# Reading the interface between a minibinder and ParE

The target was the plasmid stabilization system protein ParE from Gammaproteobacteria: MHGKHSIKFVPRLKMTKQILFTPSAEKDLILAKNFYAKVDPMLGEYCADSLMLDIERLRFFAGVHAKVFGQYRMIARTFPFSIYYQLPNENDILIVAVLDSRINPKTMAQRLG

The starting design was an 88-residue minibinder: LSEKQREFLRMQEELEKIAAAGLSKAARDFLQYLATVKNIVLRIKDGKAPPIQYRMLEVIKRQIKKEFGVDLNAFSFEELVEIFEADQ

Predicted starting complex, target first:
Amino acid sequence: MHGKHSIKFVPRLKMTKQILFTPSAEKDLILAKNFYAKVDPMLGEYCADSLMLDIERLRFFAGVHAKVFGQYRMIARTFPFSIYYQLPNENDILIVAVLDSRINPKTMAQRLG
Amino acid sequence: LSEKQREFLRMQEELEKIAAAGLSKAARDFLQYLATVKNIVLRIKDGKAPPIQYRMLEVIKRQIKKEFGVDLNAFSFEELVEIFEADQ
């Protein structure tokens, strides 16, 4: 495309949605990383990388998940967390929480409600 | 399932009630480690686990034994699969 516009049609992917994090979701990711890092620092890094990879998959799958307390819930593939997100508009994915699967229902309602 | 496997599942169920009530951080931490082990064991069974997850499994089993006194190596791999499939 740099001065070579002789191709009339070039297939391209649609613009991907922007992924945003609430401050509490950022804290959740740090806590998740630290939980495994105390076992082995390499596990902490693997946890952080794996959760971010799961979150990046929302660029393709946002909106297909069931809602819990008005939030979409995606189950992480590698580490046992649930990733809660909103779609506030067509262009944004807002990550609101990353919570372990054992958090009690009352706490979950308070965080997500 | 063997009696040992059933005893493990009963213990897990009781710890889930305690953790859900918010009564024990130790129970919550144990169950988080156990859920991690479950994910890895089932991925190994399905042939989907990369090499890092085999190392991860051993490191976490060691931590569970160290922190909680629970020795998952008392079960064979097949016994762990049976436990975790029954938990689904």
């Amino acid at each position: 495309m740099h001065g070579k516009h002789s191709i009339k049609f070039v297939p391209r992917l649609k613009m991907t949605k922007q992924i945003l994090f609430t401050p509490s979701a950022e804290k959740d990711l740090i806590l998740a990383k630290n939980f495994y890092a105390k076992v082995d620092p390499m596990l902490g890094e693997y946890c952080a990388d794996s959760l971010m990879l799961d979150i990046e998959r929302l660029r393709f799958f946002a909106g297909v998940h069931a809602k819990v307390f008005g939030q979409y819930r995606m189950i992480a593939r590698t580490f046992p967390f649930s990733i809660y997100y909103q779609l506030p508009n067509e262009n944004d994915i807002l990550i609101v929480a990353v919570l372990d699967s054992r958090i009690n229902p009352k706490t979950m309602a308070q965080r997500l409600g | 399932l063997s009696e040992k496997q059933r005893e493990f599942l009963r213990m897990q169920e009781e710890l889930e009630k305690i953790a859900a009530a918010g009564l024990s951080k130790a129970a919550r931490d144990f169950l988080q480690y156990l859920a991690t082990v479950k994910n890895i064991v089932l991925r190994i069974k399905d042939g989907k686990a990369p090499p890092i997850q085999y190392r991860m499994l051993e490191v976490i089993k060691r931590q569970i034994k160290k922190e909680f006194g629970v020795d998952l190596n008392a079960f064979s791999f097949e016994e762990l699969v049976e436990i975790f499939e029954a938990d689904q």

The site on ParE combined a largely hydrophobic helical surface (Phe35, Tyr36, Val39, Leu43 and Tyr46), a loop carrying Thr78, Phe79 and Pro80, and a charged patch at Asp100 and Arg102. The binder's second helix reached all three regions. Its third helix lay along target Val39, Leu43 and Tyr46, while its first supplied a salt bridge to target Arg102.

All structures and binding effects described here were predicted computationally, not measured. Each candidate was made by swapping residues in the template, meaning the best design up to that point.

## 1. E16Q + A20K

With E16Q + A20K, the binder was expected to hold ParE about as tightly as the template did. Neutralizing Glu16 in the binder's first helix removed its salt bridge to target Arg102, and binder Gln32 lost a hydrogen bond to the backbone of target Pro80. The new Lys20, like the alanine before it, only grazed target Asn104 and Pro105. Neither lost bond seemed essential, and the template stayed unchanged.

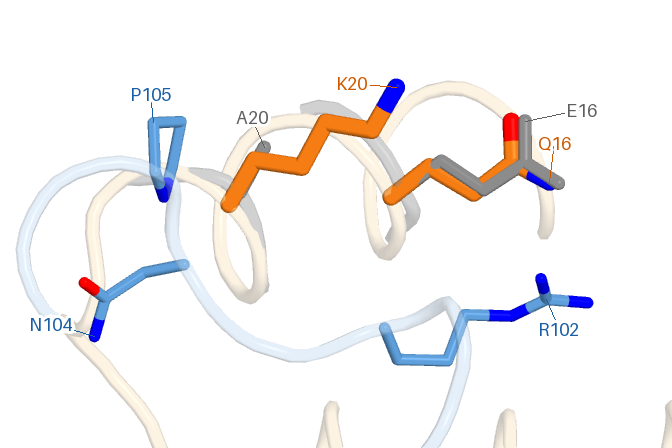
E16Q + A20K near target Arg102, Asn104 and Pro105, with old side chains in gray, new ones in orange and target residues in blue. Only one of the repeated predictions is pictured each time, with dashes for its possible hydrogen bonds; the text follows the consensus of the predictions, so the two can differ.

## 2. L31I + I60K

For L31I + I60K, the predicted result was a large loss of binding. In the template, Leu31 rested against target Arg102 and Ile60 against target Leu43. The candidate could not be placed reliably, so there were no new contacts to read. Putting a charge against a leucine was a plausible cause, though the branching of isoleucine close to the second helix's backbone may also have mattered.

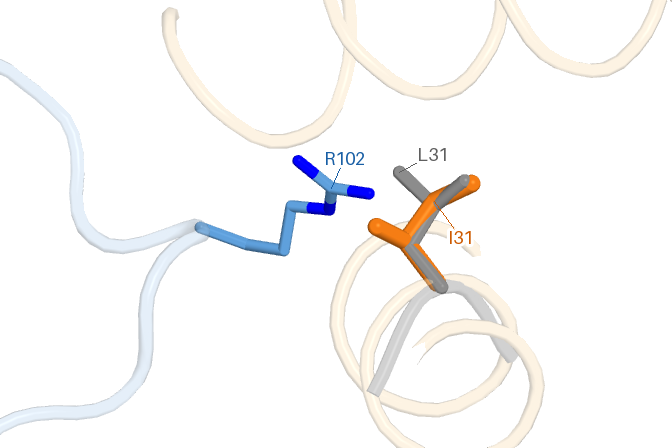
L31I beside target Arg102, with the candidate superimposed on the template's pose.

## 3. Q32N + M56L

Predicted affinity fell sharply with Q32N + M56L. The binder's shorter Asn32 hydrogen-bonded to target Asp100, giving up the glutamine's bonds to target Tyr36 and the Pro80 backbone. Binder Leu56 still met target Leu43 and Tyr46 but lacked the methionine's reach to Phe79. Binder Thr36 also changed packing partners, which suggested that the second helix had settled differently, though neither swap could be blamed alone.

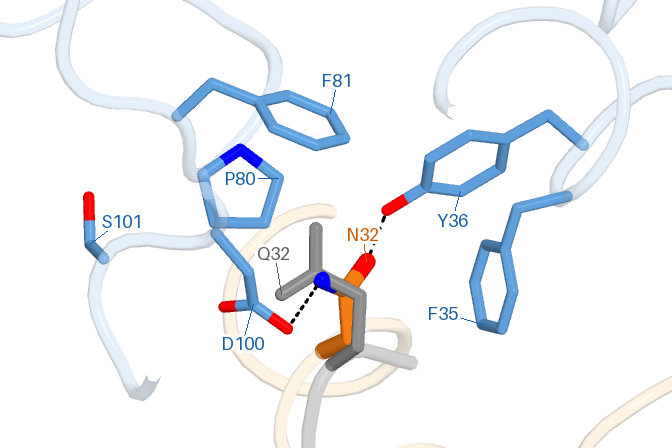
Q32N among target Phe35, Tyr36, Pro80 and Asp100.

## 4. A20T + G22S

There was reason to expect much weaker binding from A20T + G22S. Binder Thr20 gained a backbone hydrogen bond to target Asn104, Ser22 lost the glycine's glancing contact with that residue, and binder Gln32 let go of the target's Pro80 backbone. These small changes did not explain so large a drop. Perhaps the binder's loop needed a conformation that glycine adopts more easily.

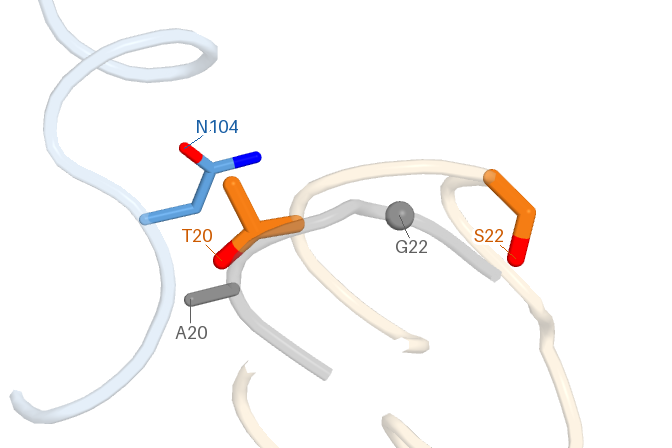
A20T + G22S next to target Asn104.

## 5. E16W + N39S

The computed effect of E16W + N39S was a steep reduction in binding. The swaps replaced the binder's salt-bridge partner for target Arg102 with a bulky ring and shortened the side chain that had bonded to the backbone of target Thr78. No trustworthy pose emerged. Since the first candidate had tolerated losing that bridge, suspicion fell on the tryptophan's bulk or the serine's short reach.

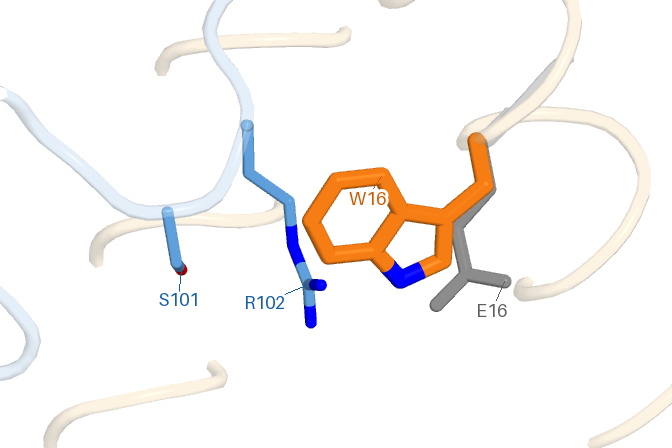
E16W near target Ser101 and Arg102, overlaid on the template's pose.

## 6. Y33V + P50K

Engagement with ParE was predicted to fade badly with Y33V + P50K. Binder Tyr33 had spanned target Phe35 and Val39, whereas valine reached only Phe35. Lys50, in a binder loop, brushed target Tyr46 as the proline had, but binder Gln53 lost its hydrogen bond to that tyrosine. Poorer hydrophobic coverage, a looser loop or both could have been responsible.

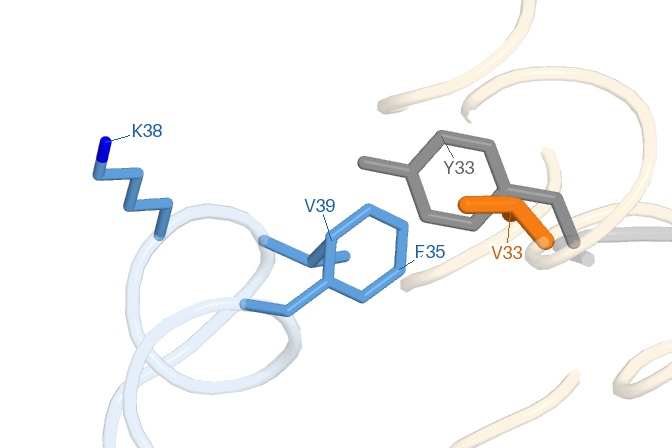
Y33V facing target Phe35, Lys38 and Val39.

## 7. N39Q + M56Q

The N39Q + M56Q candidate was expected to bind far more weakly than the template. Binder Met56 had sat among target Leu43, Tyr46 and Phe79, where a polar amide would probably be costly to bury. Lengthening binder Asn39 might also have spoiled its hydrogen bond to the target's Thr78 backbone. With the candidate's placement uncertain, both ideas remained conjecture.

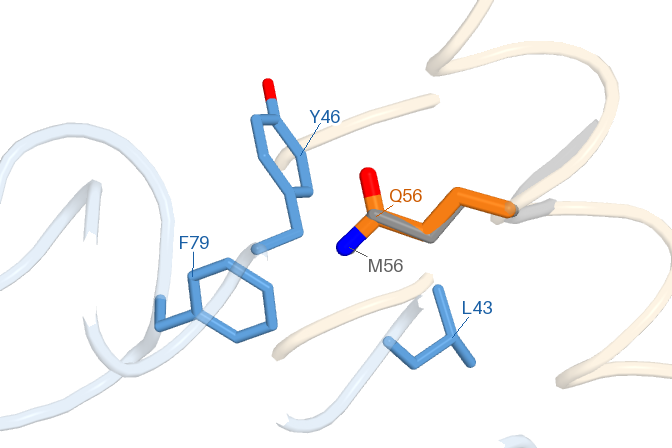
M56Q with target Leu43, Tyr46 and Phe79, shown in the template's pose.

## 8. I52R + Q63Y

For I52R + Q63Y, the prediction was a gain in binding. On the binder's third helix, Tyr63 covered target Lys38 as well as Val39, while Arg52 took over the isoleucine's contact with target Tyr46. Binder Tyr33 added packing on target Tyr36 and a hydrogen bond to the Phe35 backbone, and binder Thr36 reached target Phe79, although binder Arg55 left target Met42.

Both swaps paired an aromatic ring with a long cationic side chain, often a favorable arrangement, so either might have helped. This candidate became the template.

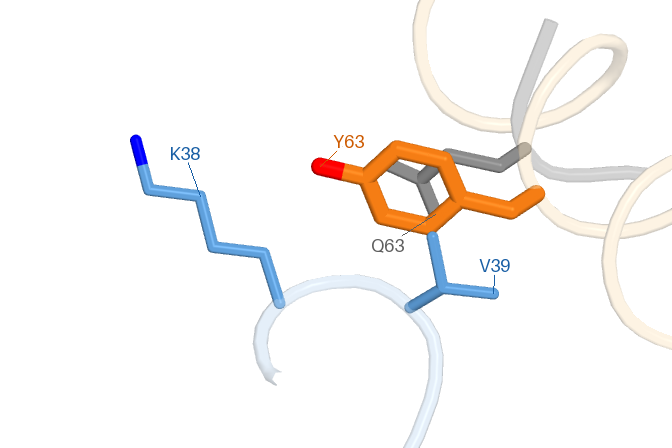
Q63Y alongside target Lys38 and Val39.

## 9. D29E + Q53R

Predicted affinity went down with D29E + Q53R. Binder Glu29 stayed against target Phe35 and gained a salt bridge to Lys38. Binder Arg53, however, bonded to target Thr78, abandoning the packing and hydrogen bond that glutamine had made with target Tyr46. Losing that hold probably outweighed anything the new bridge offered.

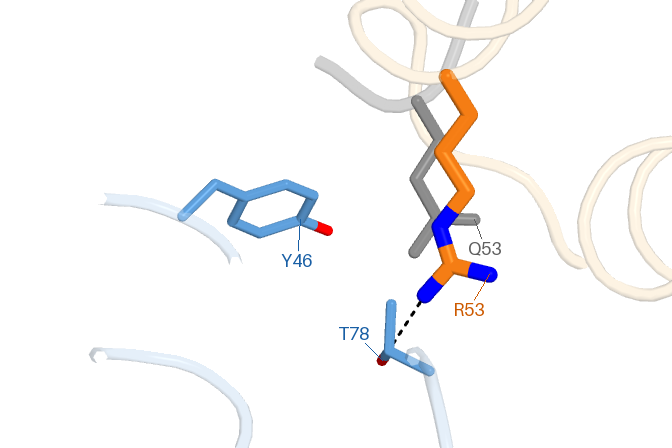
Q53R with target Tyr46 and Thr78.

## 10. Y33H + A35Q

Y33H + A35Q gave grounds to expect much weaker binding. Binder Tyr33 had been nestled against target Phe35, Tyr36 and Val39, and binder Ala35 against target Pro80. Both swaps brought more polar groups to largely nonpolar surfaces, a likely penalty, but the candidate had no dependable pose in which to check this.

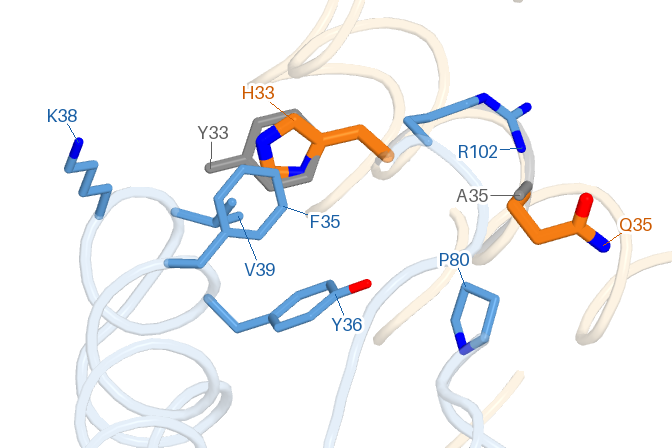
Y33H + A35Q mapped onto the template's pose, near target Phe35, Tyr36, Val39 and Pro80.

## 11. R28E + Y63Q

Judged against the template, R28E + Y63Q reduced modelled binding. Reversing the charge of binder Arg28 erased its salt bridge to target Asp100 and its packing on Arg102. Returning binder position 63 to glutamine gave up its contact with target Lys38, and binder Tyr33 lost its recently acquired contacts. Either swap could have hurt, and a new bridge from binder Asp29 to target Lys38 apparently did not compensate.

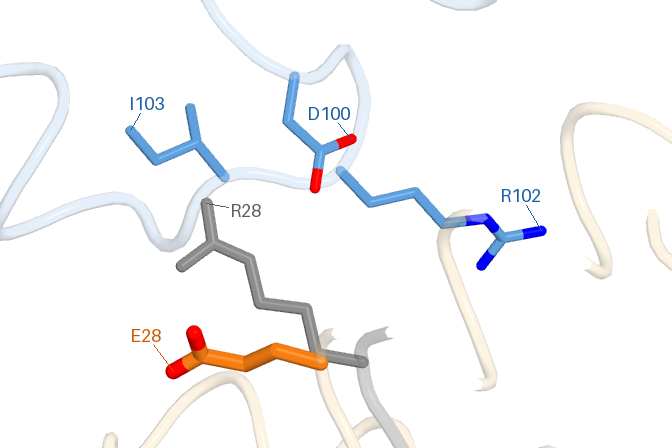
R28E beside target Asp100, Arg102 and Ile103.

## 12. A35W + T36F

With A35W + T36F, the binder's grip was predicted to loosen. Its Trp35 remained on target Pro80, and its Phe36 extended the threonine's packing to target Leu43. But target Tyr36 lost its hydrogen bonds from binder positions 32 and 36, and the polar links to the target's Pro80 backbone and Asp100 went too. The two large rings may have crowded a closely fitted stretch of helix.

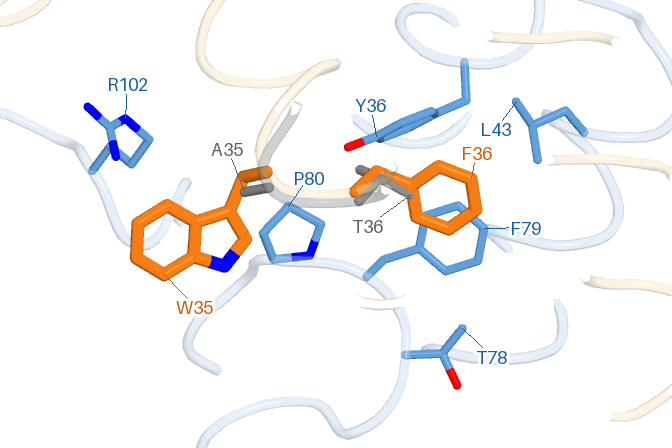
A35W + T36F among target Tyr36, Leu43, Phe79 and Pro80.

## 13. A20L + A35F

One would have expected A20L + A35F to bind about as tightly as the template. Binder Leu20 found target Ile103 and Pro105, and the binder's new Phe35 touched target Arg102 as well as Pro80. That arginine gained a salt bridge from binder Asp87 but also came near the like-charged binder Lys38. The broader interface brought no evident benefit, and the swaps were left behind.

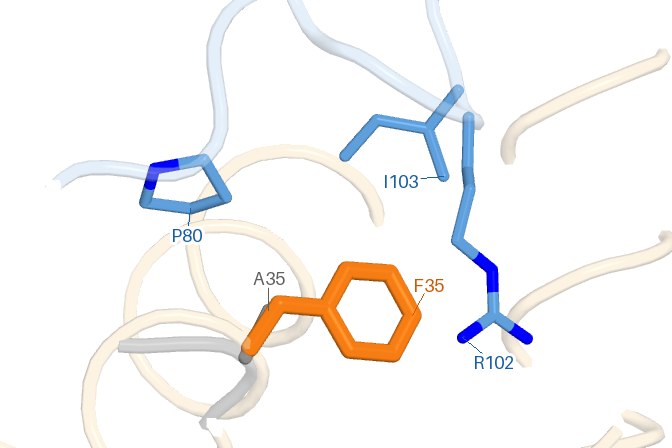
A35F near target Pro80, Arg102 and Ile103.

## 14. D29E + Y63F

For D29E + Y63F, computed binding was on a par with the template, which was retained. Binder Phe63 covered target Lys38 and Val39 just as tyrosine had, suggesting that the hydroxyl was dispensable. Binder Glu29 again bridged to target Lys38, while binder Gln32 lost its bond to target Tyr36. Seeing D29E tolerated here made Q53R the likelier cause of candidate 9's decline.

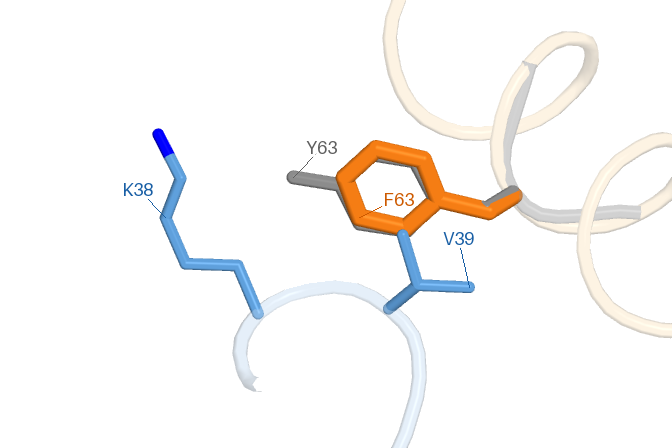
Y63F against target Lys38 and Val39.

## 15. Q53E + M56L

Predicted affinity rose with Q53E + M56L. Binder Glu53 preserved the packing and hydrogen bond with target Tyr46, and binder Leu56 met target Leu43 and Tyr46, as methionine did in this template. The unchanged contacts left the gain unexplained, although leucine has less flexibility to lose on binding.

M56L had also been part of candidate 3, so that loss probably reflected Q32N or the different background. Both swaps were carried into the new template.

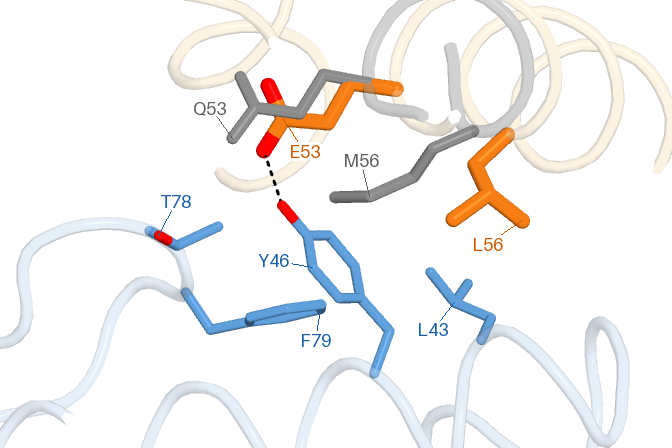
Q53E + M56L with target Leu43, Tyr46, Thr78 and Phe79.

## 16. Q32L + I40F

There was reason to expect stronger binding from Q32L + I40F. Binder Ile40 had made no lasting contact, but phenylalanine reached target Leu43, Tyr46, Thr78 and Phe79, spanning the helical surface and the loop. Binder Leu32 kept the packing on target Phe35 and Asp100 without the glutamine's hydrogen bonds. Binder Thr36 picked up target Pro80, while binder Arg28 lost its bridge to target Asp100.

Added hydrophobic burial plausibly outweighed the polar losses, though neither swap was tested alone. The pair joined the template.

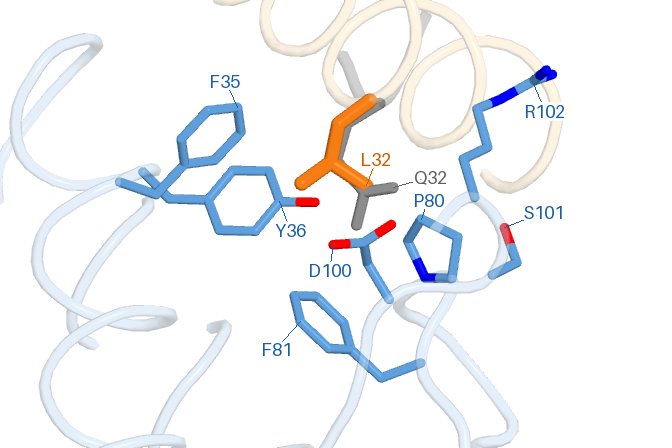
Q32L among target Phe35, Tyr36, Pro80 and Asp100.

## 17. E16D + L31V

The modelled effect of E16D + L31V on binding was roughly neutral, and neither swap was kept. The binder's shorter Asp16 no longer bridged to target Arg102, while its Val31 still leaned on that arginine. Once again the bridge looked optional. Tolerance of valine, branched like isoleucine, also pointed toward I60K as the main trouble in candidate 2.

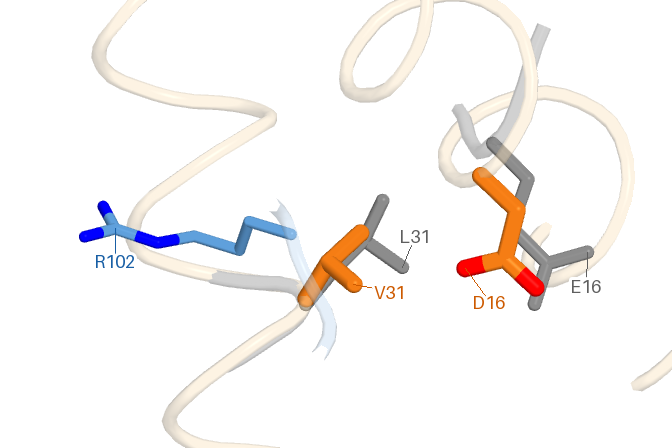
E16D + L31V around target Arg102.

## 18. Y33F + Y63M

Engagement was predicted to hold about steady with Y33F + Y63M. Binder Phe33 lost the hydrogen bond to the target's Phe35 backbone but still covered target Phe35, Tyr36 and Val39, so the ring seemed to matter more than the hydroxyl. Binder Met63 kept target Val39 and released Lys38. Elsewhere, binder Leu32 gained target Phe81 and binder Phe40 lost target Leu43. The template stood.

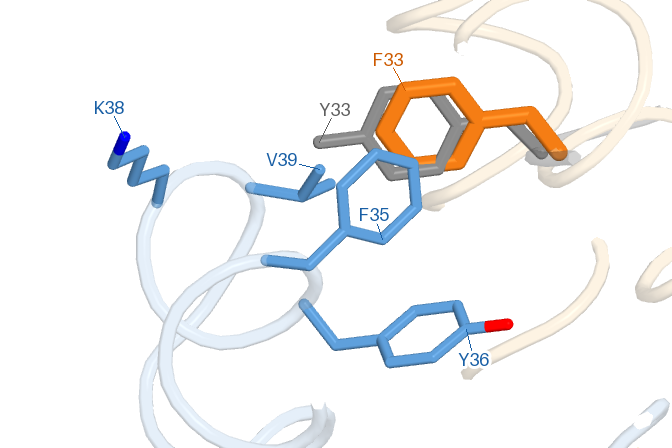
Y33F beside target Phe35, Tyr36, Lys38 and Val39.

## 19. Y33W + R52W

The Y33W + R52W candidate was expected to bind about as well as the template, and did not replace it. Binder Trp33 extended to target Leu43 but lost the backbone hydrogen bond, while binder Phe40 withdrew from target Leu43 and Thr78. Binder Trp52 lay against target Tyr46 as arginine had. The larger rings seemed to redistribute packing without improving it.

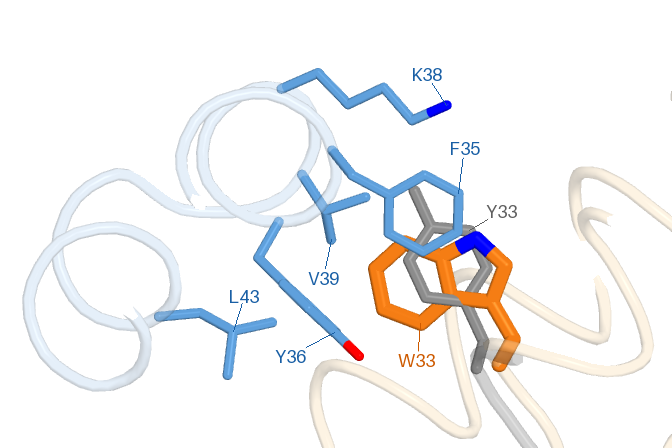
Y33W with target Phe35, Tyr36, Val39 and Leu43.

## The resulting design

The best design overall was candidate 16: LSEKQREFLRMQEELEKIAAAGLSKAARDFLLYLATVKNFVLRIKDGKAPPREYRLLEVIKRYIKKEFGVDLNAFSFEELVEIFEADQ

It carried Q32L + I40F + I52R + Q53E + M56L + Q63Y and was predicted to bind far better than the starting design, with a confidently modelled interface.

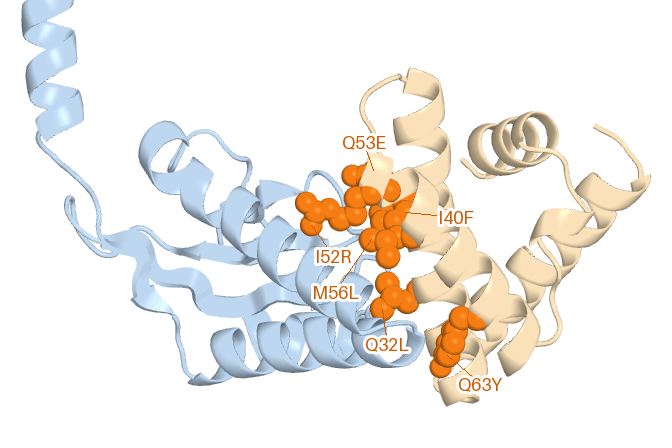
The final complex, with ParE in pale blue, the binder in pale orange and side chains that differ from the start as orange spheres.

## What ParE wants from a binder

The predictions favored hydrophobic coverage of target Phe35, Tyr36, Val39, Leu43, Tyr46 and Phe79. On the binder's second helix, that meant leucine at 32, a large nonpolar ring at 33 (tyrosine, phenylalanine or tryptophan) and phenylalanine at 40. The best design also retained the compact Thr36 and Asn39, hydrogen-bonded to target Tyr36 and the Thr78 backbone respectively.

On the third helix, they favored leucine at 56 and isoleucine at 60 against target Leu43, and glutamate at 53 bonded to target Tyr46. Binder position 52 accepted arginine or tryptophan, and 63 accepted tyrosine, phenylalanine or methionine. Because swaps came in pairs, these individual preferences remain inferences.

The predictions argued against charged or strongly polar side chains at binder positions 56 and 60, valine or histidine at 33, asparagine at 32, arginine at 53, and large rings at 35 and 36 together. Candidates that replaced binder Gly22 or Asn39, or reversed the charge of Arg28, also fared poorly. Peripheral salt bridges could come and go with little predicted effect, and extra contacts alone did not guarantee a better design.